The target was a DUF3850 domain-containing protein from Nostoc sp., possibly a single domain of the full protein. Its binding site spanned several β-strands and neighbouring loops, mixing hydrophobic and charged side chains with accessible backbone.

Target sequence: MITTTIHTLKTVEPYFSQVREKKKTFEIRRDDRYYKVGDILKLLKYDARQQKFSGDEVLAEVTHILDNYPALEYGYVVLSIKLLE

Starting antibody Fv: VH: DVQLQESGPSLVKPSQTLSLTCSVTGDSKLVDDLSWIRKFPGNRLEYMGYVLIGGATGYNPSLKSRISITRDTSKNQYYLDLNSVTTEDTATYYCANINLDYWGQGTLVTVSA VL: DIVLTQSPATLSVTPGNSVSLSCRASQSVNRFLHWYQQKSHESPRLLIKFASELESGIPSRFSGSGSGTDFTLSINSVETEDFGMYFCQQSIRTPYTFGGGTKLEIK

Here is the predicted structure of the unmutated complex.
């Protein structure tokens, strides 16, 4: 039985804004969280200078996973995402 | 399978710091991101905050600067510190993974003079 | 913070009857609403995730429905082991919040 999982991820600028504005429709991540199509990414905007989350969040659904691709460093995946409103 | 266990003192005096440890055994990858939750007398649950695998934390604004959540990856242990406690901090404290599907057994902490 | 309001506060039921528990959110939580059971002296137990996905190991007499702001947990043919507290919890926005609970008790 496949169940939906939320993956909570630290996301810094400019990538956070690029995703929120739909300019970036993917995420490249180390696959240390066992991503599945249909899972939810919770992207938390992180202020690296203050070392804390700003409070801004974006939710996106994983629609496709590219793994084991020759140009990707071992252990990394590309996640296609669709923003949730 | 994974097991979470809270430990620490059951009685803390007002103005002191409440300090708890969550120990994770078994398949610890299931709880890499960890959160703390407390249940007050009267059955009200409060999500206190979390720490992600890389060490970044997020805290409930209601706890403001009183809360600190840390981890020691070499020991598979997670820590909660809550400063300047009052009797209103009397609660059962739980650790759980961030999505709240694996919970510890809970530990009752009473704040009393 | 998103406030979750559960009703009724207490439900008294004779085993074998069916019940429905309500959770209403102060703003839309989409389907990011989860249901927990907590019996005396136990940890919360996840029953339903994402409004309607039954957690593994949970009896099929439990079901969930709703989206947005209005959610229902249904228990068909309540058994004596089902008595206890029930909480809803939202995960759309940090900090996560819980409802005030519904106590299910024997009539």

All structures and effects on binding were computed, and none was tested by experiment. H: and L: mark the antibody's heavy and light chains, each numbered sequentially, and target residues carry no prefix. Each step was made on, and compared with, the best design so far, called the incumbent.

In the starting model, the heavy chain lay against T8, L44, Y46 and F53 and formed a salt bridge with R33. The light chain covered I6, I40, L59 and L84 and hydrogen-bonded to T4, K42 and E57.

The first step, L:N30→L/L:I92→Y, ranked better and became the incumbent. In CDR-L1, the asparagine had made no lasting contact, whereas leucine grazed L84 and E85. In CDR-L3, tyrosine kept the backbone hydrogen bond to K42 and added contact with L59. Broader coverage of this hydrophobic patch was a plausible cause, although neither replacement was tested alone.

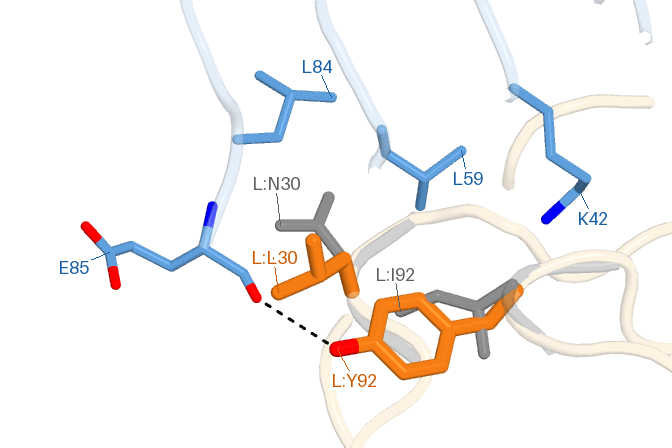
L:N30→L/L:I92→Y near K42, L59, L84 and E85, with old side chains in gray, new ones in orange and target residues in blue. The close-ups each come from a single predicted structure, whose polar contacts are dashed; only those that persist from model to model count as bonds in the text.

With H:L52→K, predicted affinity was far lower. The CDR-H2 leucine had rested against T8, and the lysine variant could not be placed reliably on the target. A positive charge may have been poorly suited to this nonpolar contact close to K10, but the uncertain structure left that an inference.

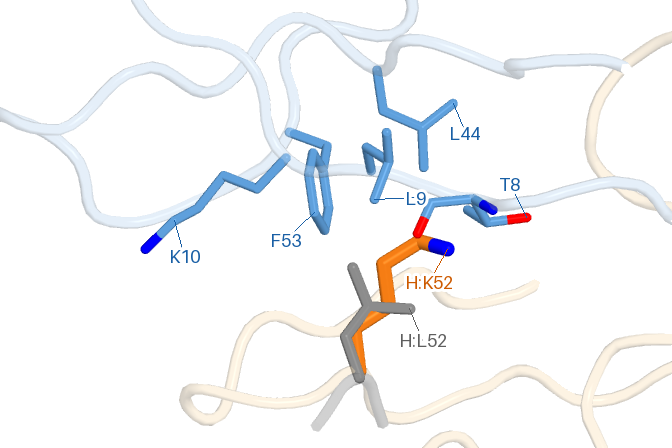
H:L52→K laid onto the earlier design's pose, with T8, K10, L44 and F53.

H:I53→E/L:E53→Q ranked worse. In CDR-H2, an isoleucine touching D32 gave way to a glutamate that brought like charges together, and H:L52 lost its contact with T8. The CDR-L2 glutamine preserved the hydrogen bonds to T4, including that to its backbone. The loss could not be assigned to either replacement.

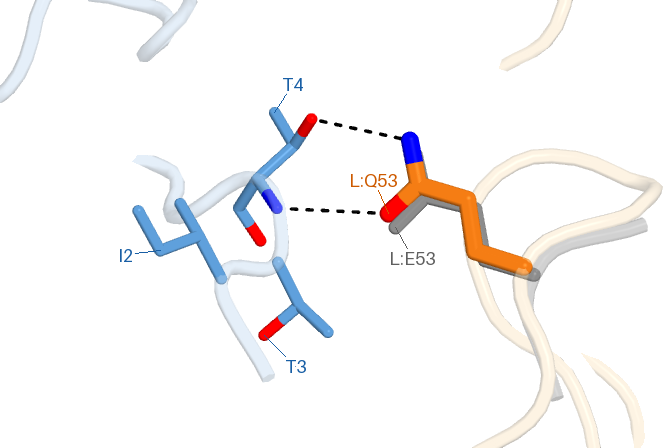
L:E53→Q beside I2, T3 and T4.

The modelled interaction became much weaker with H:I53→T/L:F32→Y, and no dependable binding arrangement emerged. H:I53 had touched D32, while L:F32 of CDR-L1 had sat among I6, I40, L59 and L84. A hydroxyl is costly to bury without a partner, which offered a possible explanation, though the threonine may also have contributed.

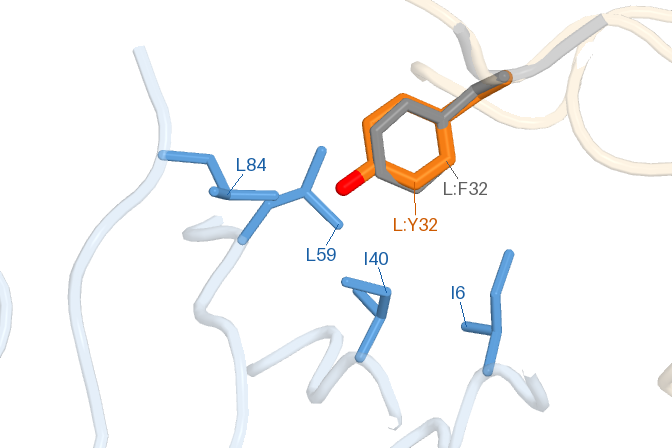
L:F32→Y laid onto the earlier design's pose, with I6, I40, L59 and L84.

H:A56→S left the ranking essentially unchanged, and the incumbent stayed. Serine lay against F53 as alanine had, suggesting that this CDR-H2 position accepted either small side chain and gained nothing from a hydroxyl.

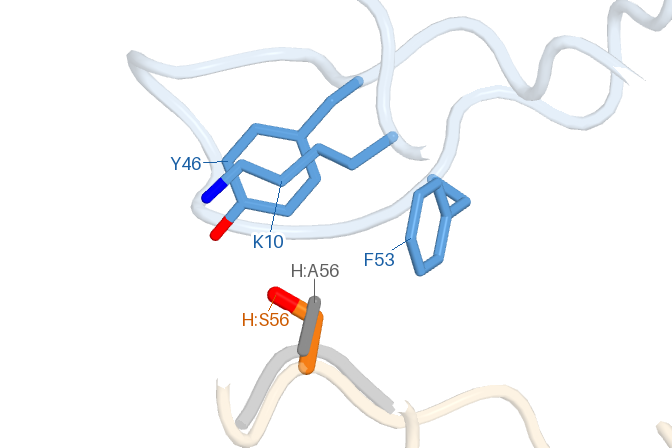
H:A56→S near K10, Y46 and F53.

L:F50→L/L:R93→I was predicted to impair binding. The CDR-L2 leucine still met T4 and I6, and the CDR-L3 isoleucine, like the arginine before it, only brushed K42 and E57. Elsewhere, H:L52 lost contact with T8. A smaller surface over I6 or the removal of a positive charge near E57 might have mattered, but the local contacts did not show why.

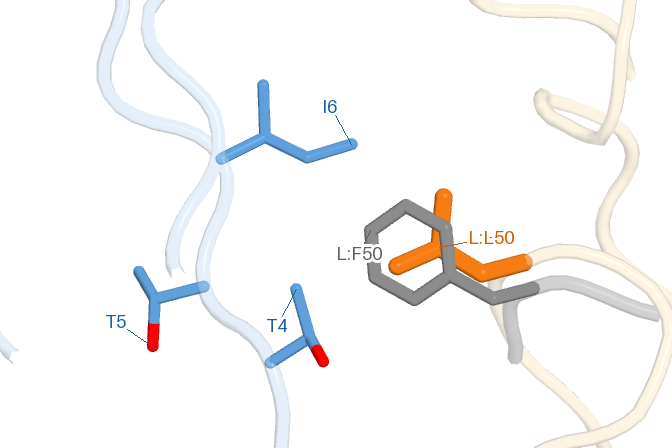
L:F50→L against T4, T5 and I6.

Predicted affinity held about level with H:K29→Y/L:E53→N, which was not retained. The CDR-H1 tyrosine settled against Y34, which lysine had only skimmed, while the shorter asparagine gave up the hydrogen bonds to T4. A gain and a loss may have cancelled, or both may have been minor.

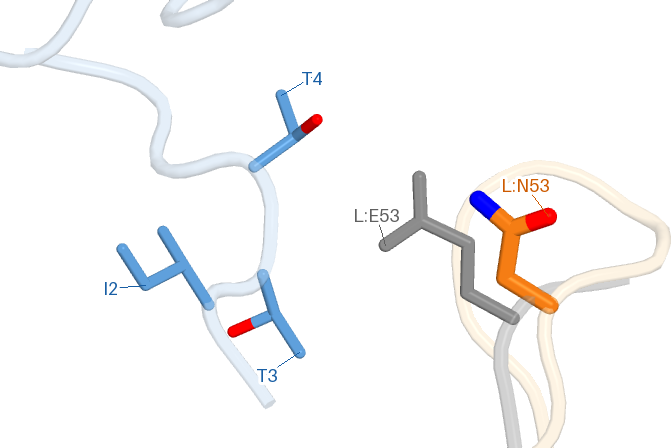
L:E53→N near I2, T3 and T4.

H:Y50→F ranked higher and was carried forward. Both rings contacted L44 and F53 from CDR-H2, so the only chemical difference was the hydroxyl. That group had formed no hydrogen bond with the target, and removing it probably made the ring a better match for these nonpolar neighbours.

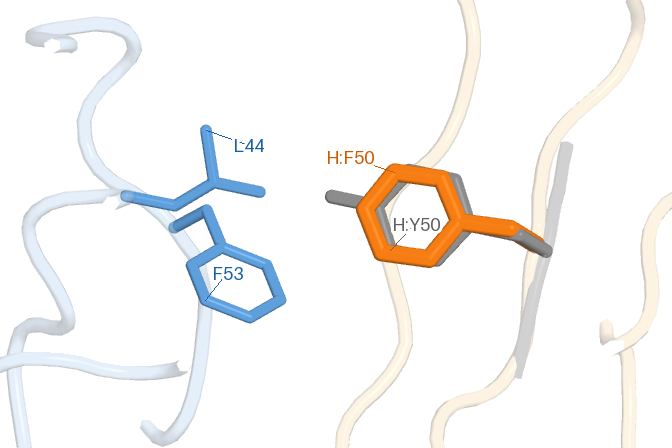
H:Y50→F beside L44 and F53.

L:R93→H made no appreciable difference to the ranking and was set aside. Where arginine had only lightly touched K42 and E57, histidine rested on E57 and hydrogen-bonded to the backbone of G55. An added hydrogen bond thus brought no net predicted gain, perhaps because it replaced one to water.

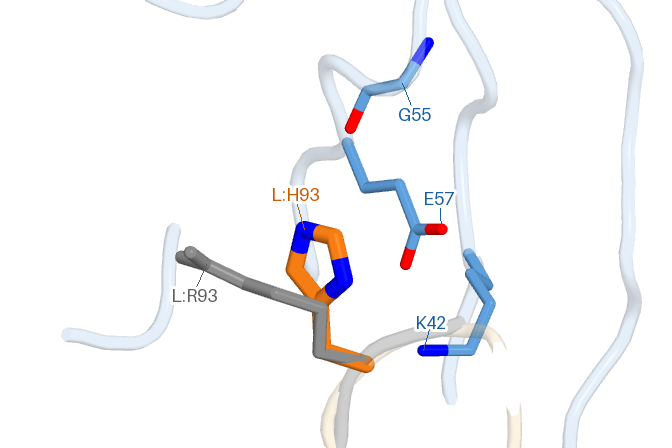
L:R93→H with K42, G55 and E57.

The design carrying H:L52→T/L:L30→Y ranked far lower. Threonine contacted F53 instead of T8, tyrosine lay against E85 as leucine had, and L:T94 lost its side-chain packing against E57. Together with the lysine result, this suggested that H:L52 was sensitive to replacement, although the tyrosine could have shared responsibility.

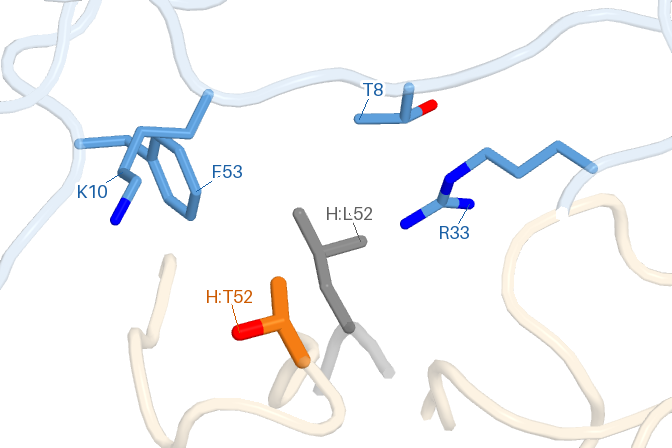
H:L52→T among T8, K10, R33 and F53.

H:I53→E/H:T57→A was predicted to improve binding, giving a new incumbent. Isoleucine had made glancing contact with D32 and R33, and glutamate again placed a negative charge near D32. Alanine, like threonine, only skirted F53. These CDR-H2 contacts did not explain the gain. Because the same glutamate had appeared in a lower-ranking pair on an earlier incumbent, its own effect remained unresolved.

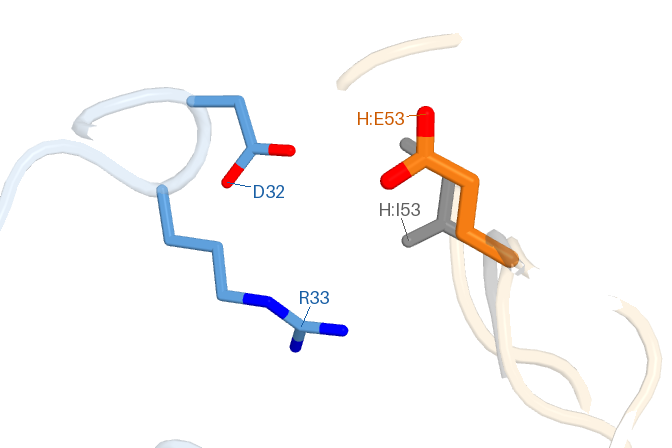
H:I53→E near D32 and R33.

For H:A57→W/L:S91→T, the modelled interaction was weaker. Tryptophan lost alanine's slight contact with F53 and found no steady partner despite its size. The CDR-L3 threonine kept the backbone hydrogen bond to K42 and added contact with I6. That extra contact did not rescue the pair, and the source of the loss was unclear.

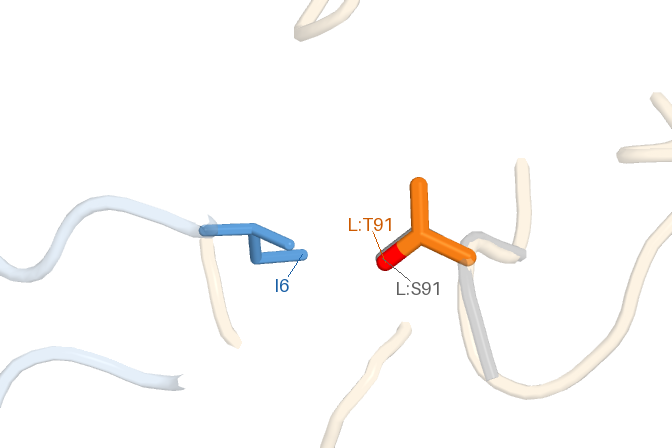
L:S91→T next to I6.

L:F32→Y/L:S91→G also ranked below the incumbent. Tyrosine retained I6 and L59 but lost I40 and L84, and L:E53 lost its hydrogen bonds to T4. Glycine preserved the backbone bond to K42. Poorer seating of the ring would fit both results with L:F32→Y, though glycine may also have loosened CDR-L3.

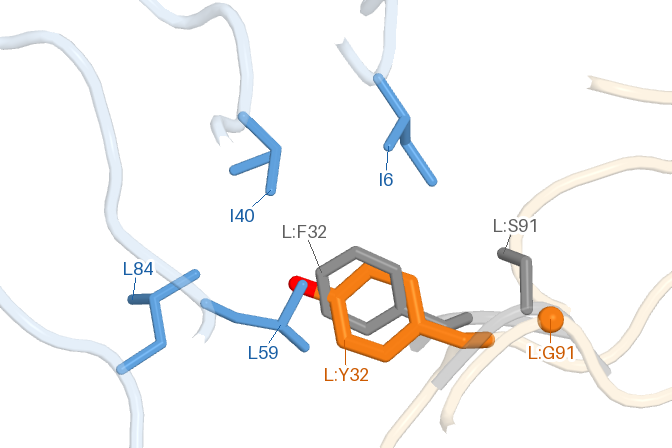
L:F32→Y/L:S91→G with I6, I40, L59 and L84.

Predicted affinity was lower with L:L30→V/L:S91→D. The shorter valine no longer reached L84 and E85, while aspartate maintained the backbone bond to K42. That bond had survived every replacement of L:S91, so it did not account for the declines. Here, the lost leucine contact or a charge near hydrophobic I6 could have been responsible.

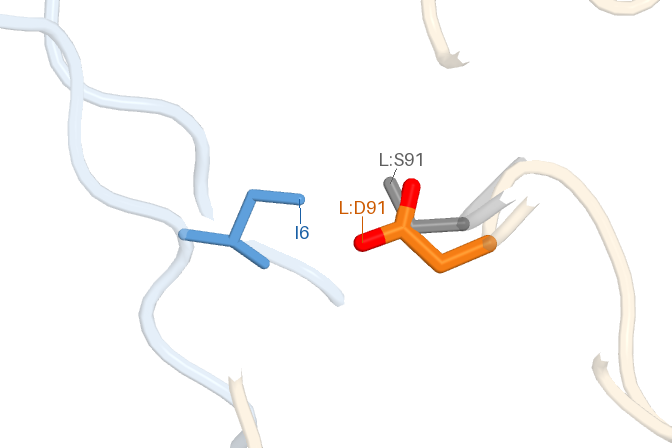
L:S91→D near I6.

H:D33→E ranked about the same as the incumbent, which was kept. Both acids formed the salt bridge from CDR-H1 to R33, suggesting that the flexible arginine could accommodate either length.

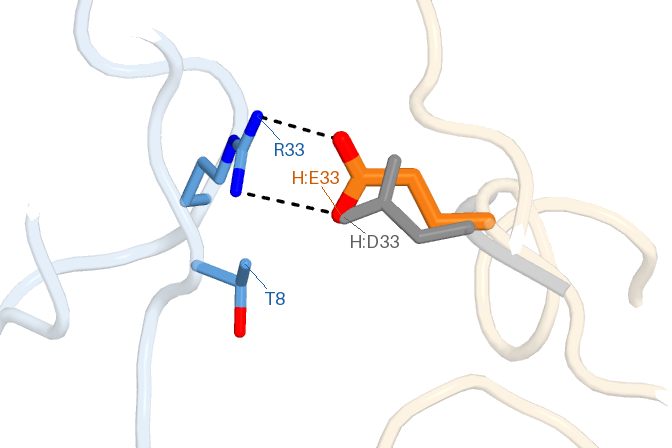
H:D33→E with T8 and R33.

H:L52→Y/L:L30→T was predicted to impair binding severely. The leucines had contacted T8 and, lightly, L84 and E85, respectively, but the variant's position on the target was too uncertain to assign new contacts. The outcome fitted a need for leucine's shape and nonpolar character at H:52, without excluding an effect at L:30.

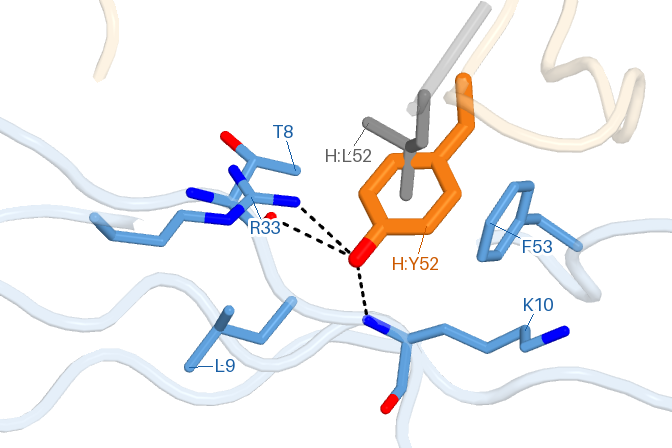
H:L52→Y near T8, K10, R33 and F53.

The best design overall combined H:Y50→F/H:I53→E/H:T57→A with L:N30→L/L:I92→Y. It ranked far better than the start, and its interface was predicted with confidence. In this model, L:Y92 also hydrogen-bonded to the backbone of E85.

Final Fv: VH: DVQLQESGPSLVKPSQTLSLTCSVTGDSKLVDDLSWIRKFPGNRLEYMGFVLEGGAAGYNPSLKSRISITRDTSKNQYYLDLNSVTTEDTATYYCANINLDYWGQGTLVTVSA VL: DIVLTQSPATLSVTPGNSVSLSCRASQSVLRFLHWYQQKSHESPRLLIKFASELESGIPSRFSGSGSGTDFTLSINSVETEDFGMYFCQQSYRTPYTFGGGTKLEIK

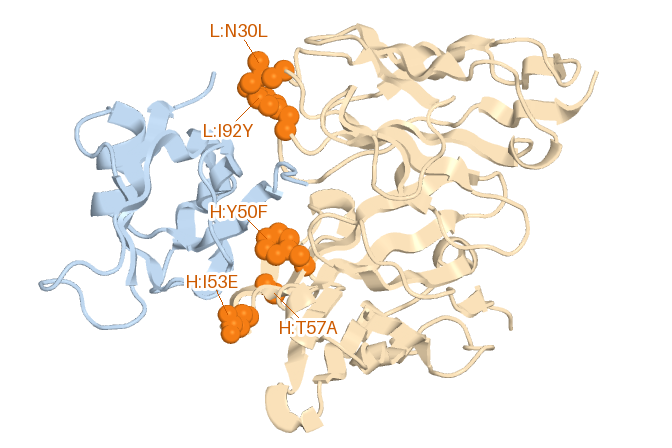
The final complex, with the target in pale blue, the binder in pale orange and side chains that differ from the start as orange spheres.

Overall, the predictions favored well-fitted nonpolar side chains over two areas of the target. On the heavy-chain side, they favored phenylalanine at H:50 against L44 and F53 and leucine at H:52 against T8, both supported by single replacements, while either alanine or serine served at H:56. On the light-chain side, they favored L:F32 among I6, I40, L59 and L84, with L:Y92 and L:L30 extending the coverage and L:F50 over T4 and I6. That evidence came only from paired replacements.

The favored polar contacts were an acid of either length at H:33 facing R33, and hydrogen bonds from L:K49 and L:E53 to T4, H:N99 to I6, L:S91 and L:Y92 to K42, and L:T94 to E57. Their individual contributions were not established. The predictions argued against lysine at H:52 and a hydroxyl on the H:50 ring and, less directly, against other replacements of H:L52, tyrosine at L:32 and departures from serine at L:91. They gave little reason to add bulk or hydrogen bonds for their own sake.